Mutating a nanobody against an antibiotic biosynthesis monooxygenase

The target is an antibiotic biosynthesis monooxygenase from the Terrabacteria group.

Target sequence: MVIEIAVITIVPGQEKDFEVAFEKARAYLAASPGCLSYQLTRCIEHPTRYVLRNEWATLADHTEVFRGSDAYQAYRDLVYPYYGAPPDVLHYHDVG

Starting nanobody, numbered sequentially along the chain: DVQLVESGGGLVHPGGSLRLSCAASGRLDDFWEVGWFRQAPGKDREFVAAIRMIPDITYYADSVQGRFTISRDNDKNSVYLQMNSLKPEDTAVYYCAALDWSRSYSNPDDYSYWGRGTQVTVSS

The predicted pose of the binder on its target:
Amino acid sequence: MVIEIAVITIVPGQEKDFEVAFEKARAYLAASPGCLSYQLTRCIEHPTRYVLRNEWATLADHTEVFRGSDAYQAYRDLVYPYYGAPPDVLHYHDVG
Amino acid sequence: DVQLVESGGGLVHPGGSLRLSCAASGRLDDFWEVGWFRQAPGKDREFVAAIRMIPDITYYADSVQGRFTISRDNDKNSVYLQMNSLKPEDTAVYYCAALDWSRSYSNPDDYSYWGRGTQVTVSS
């Protein structure tokens, strides 16, 4: 199991529209093989900043299977229009 | 591995037109941005134009604004640079470059992938 942390910056003023779009887009994460969980959080100190925390059974389930799928393209088409910059995406092991 | 292959360069008279193509080995929507840069002999490489993929937003250097148009065709995984009203000052090797959608997969300071370049020569 690996944890994906995506730090996302949203175009100022589009935060609520982004959150509505993510409600629809989350279905593509939920249906993806190996996606164990997903959580979108909004930074209190910087309201245009979000963190998407996803759990994947393996790294390849995210970076190869999901990213290579038609579901990923549908997910991107829904949420990327709201992004103000390329997201910072890293993967982590749980260390307890 | 992503490959970018430019084509469409050549020799043209001042005032003429050329269309450059950049074919990507992968899906265009897997990039944040695709752009064109150029380098004349003895000069630094300079930005020409770019297109952000989702949504499509275009950017142009001041020196080409109004003369050049960047566009894309997802079915062909290609980005185009239509160059009109060409001047001798536009003579350069033109490079296609792409920035990955995620900074963590690419160099945060530079475009991640570069083509080999295609020569454009504008001369009488």
């Amino acid at each position: 199991m690996v944890i994906e942390i995506a730090v996302i910056t949203i175009v100022p003023g589009q935060e609520k529209d982004f959150e509505v779009a993510f409600e629809k887009a989350r279905a593509y994460l939920a249906a993806s093989p190996g996606c164990l969980s997903y959580q979108l959080t909004r930074c209190i100190e910087h309201p245009t900043r979000y963190v998407l925390r996803n759990e994947w059974a393996t790294l390849a389930d995210h970076t190869e299977v999901f990213r290579g799928s038609d579901a990923y393209q549908a997910y991107r088409d829904l949420v990327y229009p709201y992004y103000g910059a390329p997201p910072d995406v890293l993967h982590y092991h749980d260390v307890g | 591995d992503v490959q970018l292959v430019e084509s469409g360069g050549g020799l043209v008279h001042p005032g003429g037109s050329l269309r450059l193509s950049c074919a990507a080995s992968g899906r265009l929507d897997d990039f944040w941005e695709v752009g064109w840069f150029r380098q004349a002999p003895g000069k630094d490489r300079e930005f020409v134009a770019a297109i952000r993929m989702i949504p499509d937003i275009t950017y142009y250097a001041d020196s080409v604004q109004g003369r050049f148009t960047i566009s894309r065709d997802n079915d062909k995984n290609s980005v185009y640079l239509q160059m009109n009203s060409l001047k001798p000052e536009d003579t350069a090797v033109y490079y296609c470059a792409a920035l990955d959608w995620s900074r963590s997969y690419s160099n945060p300071d530079d475009y991640s992938y570069w083509g080999r370049g295609t020569q454009v020569t504008v001369s009488s």

All structures and outcomes here come from computational prediction, and none was measured in an assay.

Design 1 made the mutations D29N and W101Q in the starting nanobody. Asp29 had a backbone hydrogen bond with target Arg76, and Trp101 lay against target Tyr80 and Pro87. The predicted effect was positive, making this the incumbent, the best design so far. Asn29 kept its bond, while Gln101 hydrogen-bonded to target Tyr72 and, through backbone, to Tyr80. An amide may suit these tyrosines because it can both donate and accept hydrogen bonds, though neither mutation was tested alone.

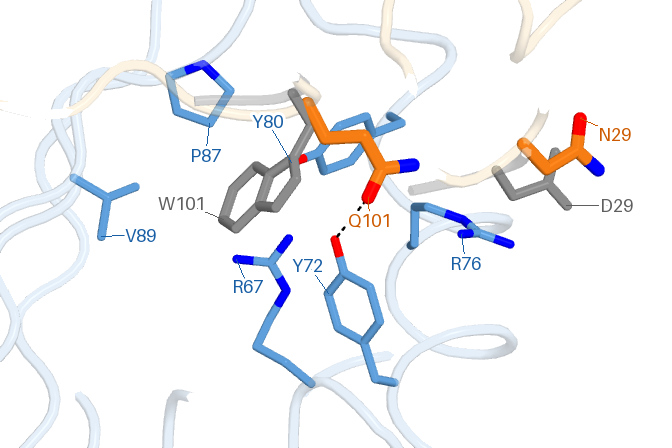
W101Q and D29N near target Tyr72, Arg76 and Tyr80, with old side chains gray, new ones orange and target residues blue. Dashes in these pictures mark polar contacts in a single prediction; some don't hold up in repeat predictions, and the text doesn't count them.

Design 2 combined R27H, W32V and L99I. On the target, Arg27 had grazed Gln73, Leu99 had touched Pro86, and Trp32 had covered Tyr80 and the loop from Tyr83 to Pro86. The design scored far below the incumbent and could not be placed reliably. Valine was probably too small to replace the broad indole ring.

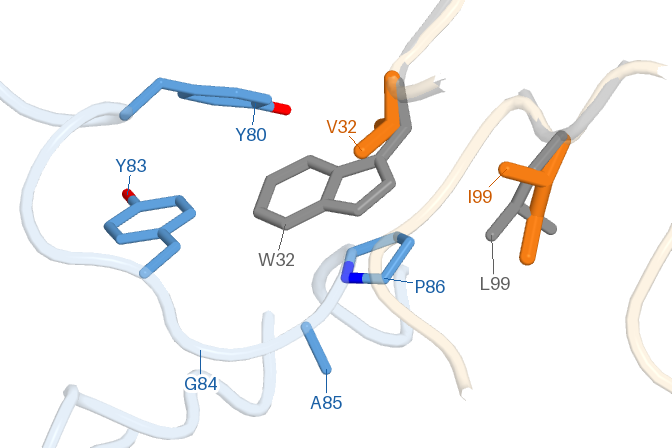
W32V and L99I overlaid on the incumbent's pose, beside target Tyr80, Tyr83 and Pro86.

Design 3 tried R27L, S102Y and R103I. Arg27 was marginal, but Ser102 rested on target Pro87 and Val89, and Arg103 paired its backbone with theirs. The set was computed to be highly unfavorable, with no trustworthy binding mode. The new side chains may have disturbed that pairing.

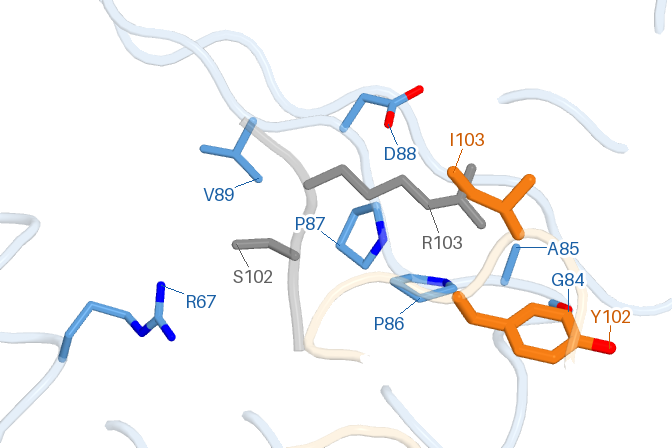
S102Y and R103I overlaid on the incumbent's pose, near target Pro87, Asp88 and Val89.

Design 4 carried I54L, D100N and Y105H. Ile54 had sat against Arg76, Tyr80 and Pro81 of a target helix, Asp100 had brushed target Pro86, and Tyr105 had no lasting contact. These mutations were predicted to be very harmful, and the docking became uncertain. Leucine branches differently from isoleucine and may have fitted the helix less well.

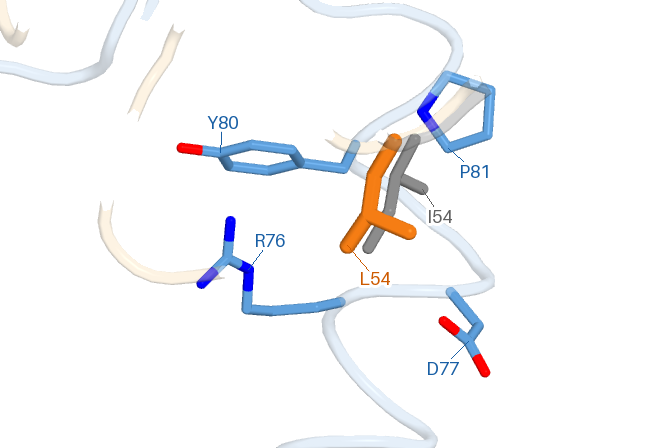
I54L beside target Arg76, Tyr80 and Pro81.

Design 5 changed CDR2 with R52M, I54L and P55Y. Arg52 had hydrogen-bonded to the backbone of target Tyr80 and Tyr83, Ile54 had lain on the helix, and Pro55 had touched target Pro81. The predicted effect was strongly negative, and no dependable complex emerged. Methionine cannot donate arginine's side-chain hydrogen bonds, and removing proline may have loosened the loop.

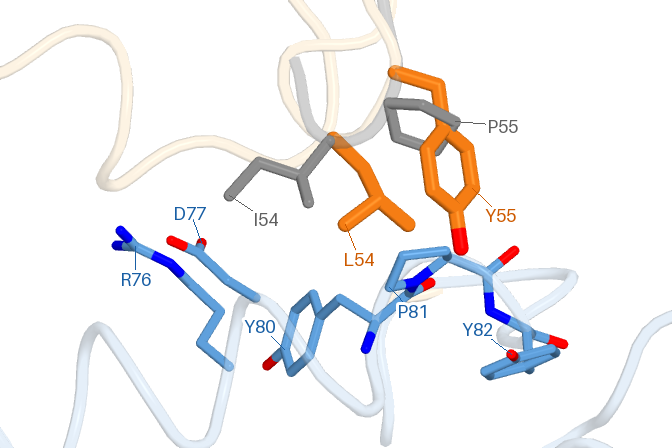
I54L and P55Y overlaid on the incumbent's pose, near target Arg76, Tyr80 and Pro81.

Design 6 introduced R52L, P55I and S102F, replacing the same arginine and proline along with the serine beside target Pro87 and Val89. It scored far below the incumbent, its position unresolved. As in design 5, losing the hydrogen bonds of Arg52 was a plausible cause.

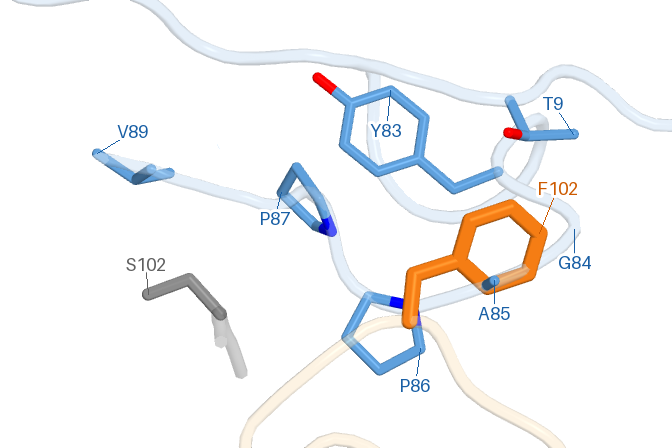
S102F overlaid on the incumbent's pose, near target Pro86, Pro87 and Val89.

Design 7 made W32M, I54M and L99R. Trp32 and Leu99 had shared target Pro86, while Ile54 met the helix. The combination was computed to be strongly unfavorable and gave no credible placement. Flexible methionines may have been poor substitutes for more rigid shapes, and Arg99 brought charge to a nonpolar spot.

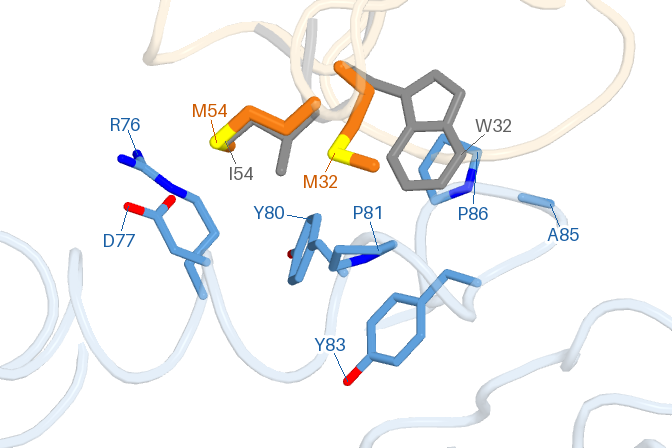
W32M and I54M overlaid on the incumbent's pose, near target Tyr80, Pro81 and Pro86.

Design 8 paired S102W with R103N, at the two residues lying along target Pro87 and Val89. It was predicted to be helpful and became the incumbent. Trp102 reached target His62, Thr63, Arg67 and Val89 and hydrogen-bonded to Tyr72. Asn103 preserved the backbone pairing and added a hydrogen bond to target Asp88. Binder Asp100 also gained a salt bridge to target Arg67, and binder Ser104 a bond to the Val89 backbone. The indole probably filled space that serine had left open. Tyrosine and phenylalanine here had fared badly, but with different accompanying mutations.

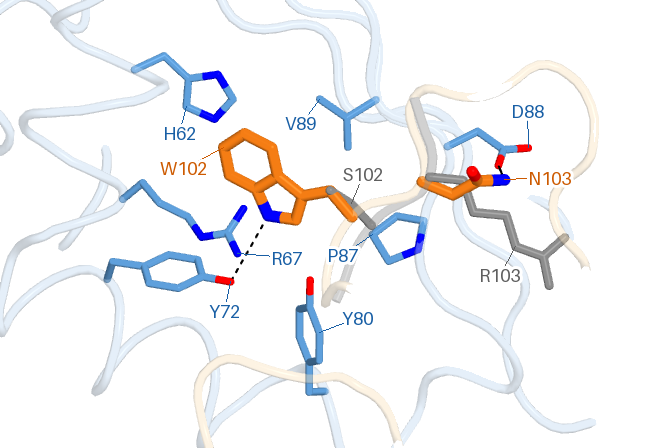
S102W and R103N among target His62, Arg67, Tyr72, Asp88 and Val89.

Design 9 tested I54V and N103Y. Ile54 had been touching target Arg76 and Pro81, and Asn103 bonding to Asp88. The predicted effect was negative. Val54 kept both contacts and Tyr103 kept the backbone pairing, but the ring lay against target Pro86 and Asp88 without the side-chain bond. Binder Asp30 lost its salt bridge to target Arg76, and Trp102 its bond to Tyr72. These polar losses probably outweighed the added packing.

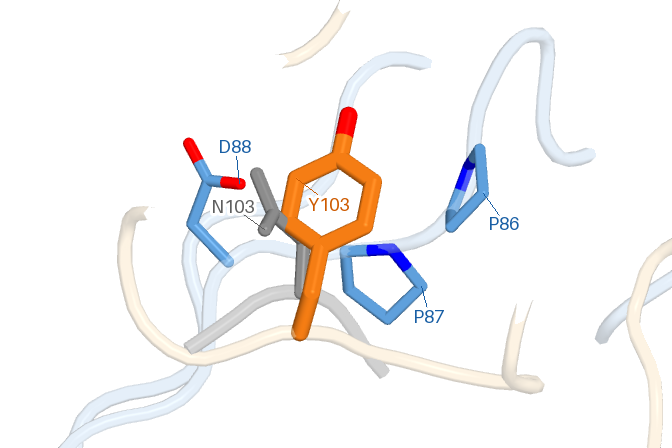
N103Y beside target Pro86, Pro87 and Asp88.

Design 10 made N29S and R52Y. Asn29 had a backbone bond with target Arg76, and Arg52 held the backbone of target Tyr80 and Tyr83. The pair was predicted to be very harmful, leaving the orientation in doubt. A tyrosine hydroxyl probably could not bridge backbone carbonyls as arginine's guanidinium group can.

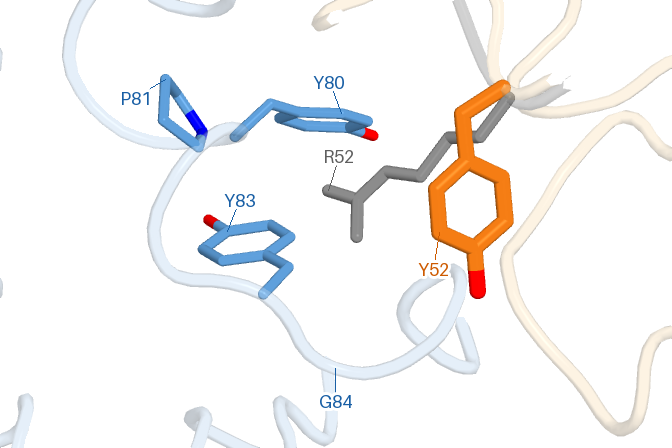
R52Y overlaid on the incumbent's pose, near target Tyr80 and Tyr83.

Design 11 combined D30Y and I54R. Both old residues had met target Arg76, Asp30 through a salt bridge and Ile54 through packing. It scored far below the incumbent, without a convincing docked structure. Removing a negative charge and adding a positive one near Arg76 probably turned attraction into repulsion.

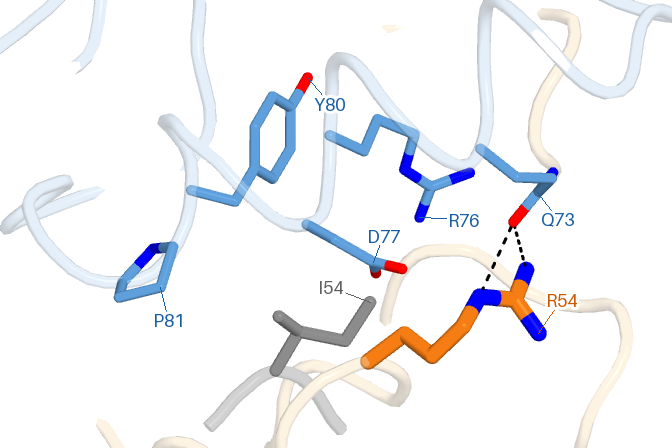
I54R near target Arg76, Asp77, Tyr80 and Pro81.

Design 12 carried Q101W and N103Y. Gln101 had hydrogen bonds with target Tyr72 and Tyr80, and Asn103 with Asp88. The change was computed to be unfavorable. Trp101 pressed against target Arg67, Tyr72, Tyr80 and Pro87 but made no hydrogen bonds, Tyr103 had no persistent contact, and Trp102 lost its bond to Tyr72. Alongside designs 1 and 9, this suggested that amides suited these positions better than large rings.

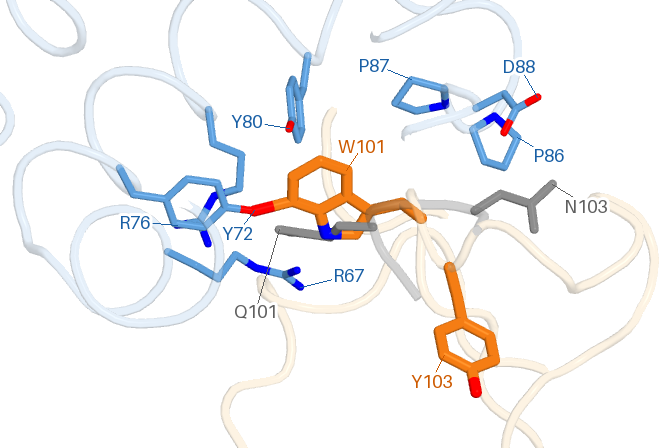
Q101W and N103Y near target Arg67, Tyr72, Tyr80 and Asp88.

Design 13 tried W32Y, L99E and S104N. Trp32 had spanned the target loop, Leu99 had touched its Pro86, and Ser104 had bonded to the target Val89 backbone. The predicted effect was strongly negative, and the complex was poorly defined. Tyrosine may have covered too little of the loop, or glutamate may have sat badly beside proline.

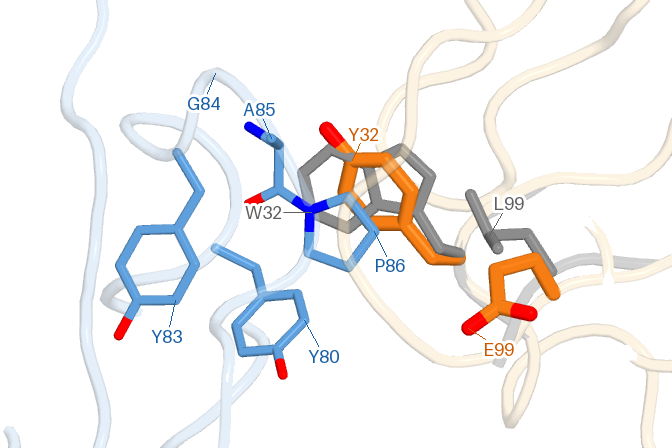
W32Y and L99E overlaid on the incumbent's pose, beside target Tyr80, Tyr83 and Pro86.

Design 14 introduced D100W and Y105N. Asp100 had formed the salt bridge with target Arg67, while Tyr105 had no regular partner. The design scored above the incumbent and replaced it. Trp100 only skimmed target Pro86, and Asn105 made no stable contact. Gln101 and Trp102 now packed against target Tyr72, although Trp102 lost its hydrogen bond there and its contacts with His62 and Thr63. The contacts did not clearly explain the gain, but the salt bridge appeared dispensable.

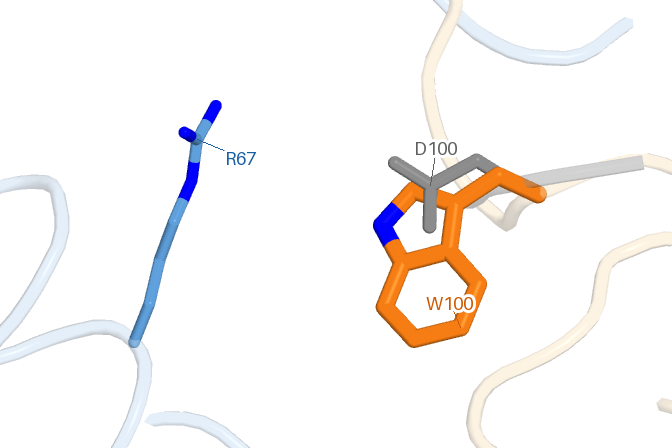
D100W beside target Arg67.

Design 15 made L99I, S106P and P108A. Of the old residues, only Leu99 had consistently touched the target, at Pro86. The set was predicted to be helpful and became the incumbent. Ile99 made only faint contact with Pro86, and Pro106 and Ala108 made none that lasted. Moving a proline may have favored a useful CDR3 shape, something the contacts could not show. L99I now seemed unlikely to have been the main problem in design 2.

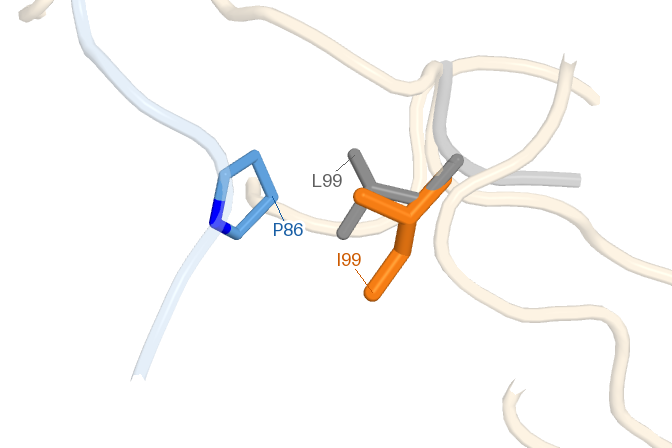
L99I beside target Pro86.

Design 16 combined N29D, I99A and P106S. Asn29 had its backbone bond with target Arg76, Ile99 grazed target Pro86, and Pro106 had no steady partner. The mutations were computed to be highly unfavorable, and no reliable arrangement was found. Asp29 and Ser106 had both been present in earlier docked designs, so Ala99 may have removed internal support for CDR3.

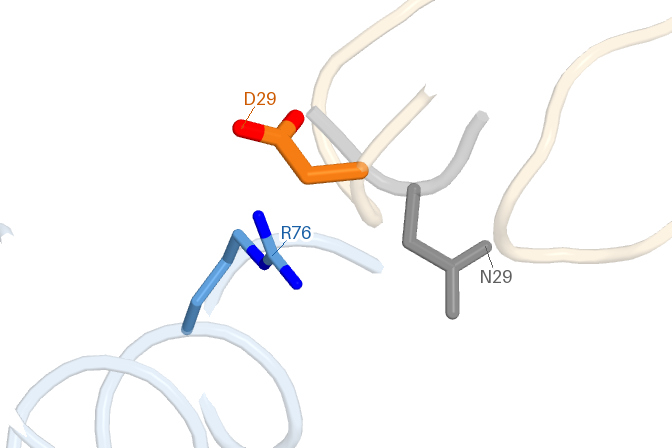
N29D overlaid on the incumbent's pose, beside target Arg76.

Design 17 paired D30R with W102L. Asp30 had the salt bridge to target Arg76, and Trp102 lay against target Arg67 and Tyr72. It scored far below the incumbent. Arg30 hardly reached target Arg67 and Arg76, while Leu102 touched Arg67 and Val89 but not Tyr72. Like charges facing each other and the loss of aromatic packing could both have contributed.

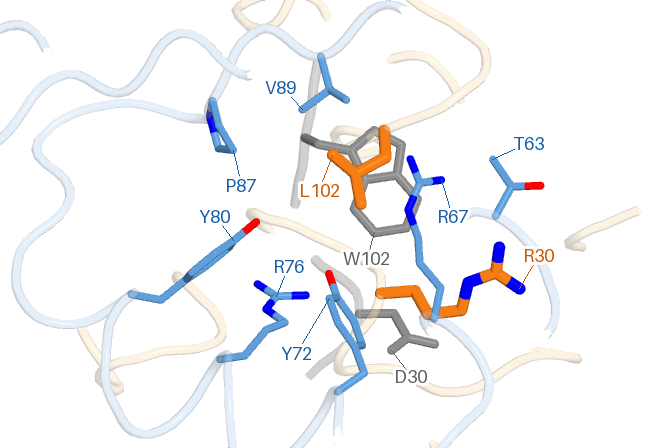
W102L and D30R near target Arg67, Tyr72, Arg76 and Val89.

Design 18 made R52G and I54T. Arg52 had bonded to the backbone of target Tyr80 and Tyr83, and Ile54 had packed against Arg76, Tyr80 and Pro81. The pair was predicted to be very harmful. Gly52 had no sustained contact, Thr54 only brushed Tyr80, the nanobody shifted, and the Asp30 salt bridge disappeared. The CDR2 contacts therefore seemed to help position CDR1 as well.

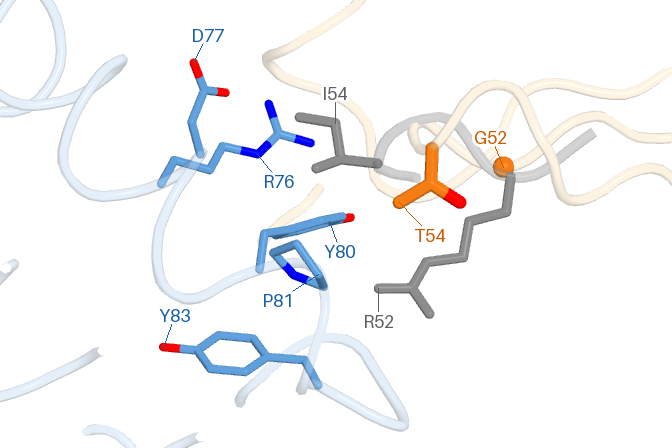
I54T and R52G near target Arg76, Tyr80, Pro81 and Tyr83.

The best overall was design 15, which scored far above the starting nanobody and had a confidently predicted interface. It carried D29N, L99I, D100W, W101Q, S102W, R103N, Y105N, S106P and P108A.

Final sequence: DVQLVESGGGLVHPGGSLRLSCAASGRLNDFWEVGWFRQAPGKDREFVAAIRMIPDITYYADSVQGRFTISRDNDKNSVYLQMNSLKPEDTAVYYCAAIWQWNSNPNADDYSYWGRGTQVTVSS

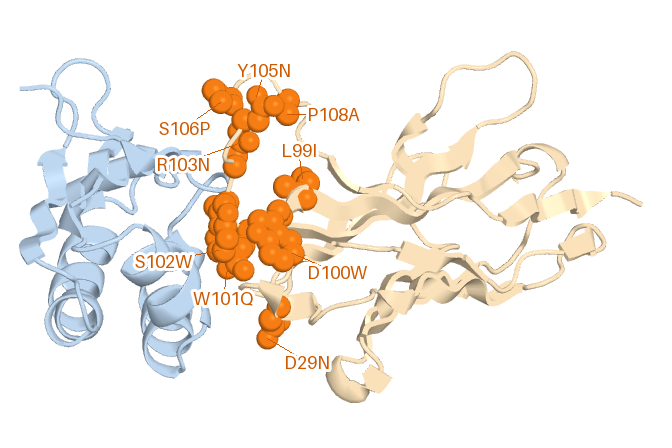
The final complex, with the target pale blue, the binder pale orange and side chains that differ from the start as orange spheres.

Because mutations always came in groups, the preferences at single positions are inferences. In CDR1, the predictions favor an acidic Asp30 opposite target Arg76, with Asn29 adding a backbone bond, and the broad ring of Trp32 across target Tyr80 and the Tyr83 to Pro86 loop. In CDR2, they favor Arg52 as a hydrogen-bond donor to the backbone of target Tyr80 and Tyr83, with nonpolar Ile54 and Pro55 against the helix around Pro81.

In CDR3, they favor an amide at 101 to bond with target Tyr72, Arg76 and Tyr80, and a tryptophan at 102 against Arg67 and Tyr72. A small amide at 103 can reach target Asp88 while its backbone pairs with Pro87 and Val89, and Ser104 adds a bond to the Val89 backbone. Position 99 appears to need a branched nonpolar residue, whereas 100, 105, 106 and 108 accepted change. The predictions argue against positive charge at 30 or 54, replacing Arg52, shrinking Trp32 or Trp102, and trading the amides at 101 and 103 for bulky rings.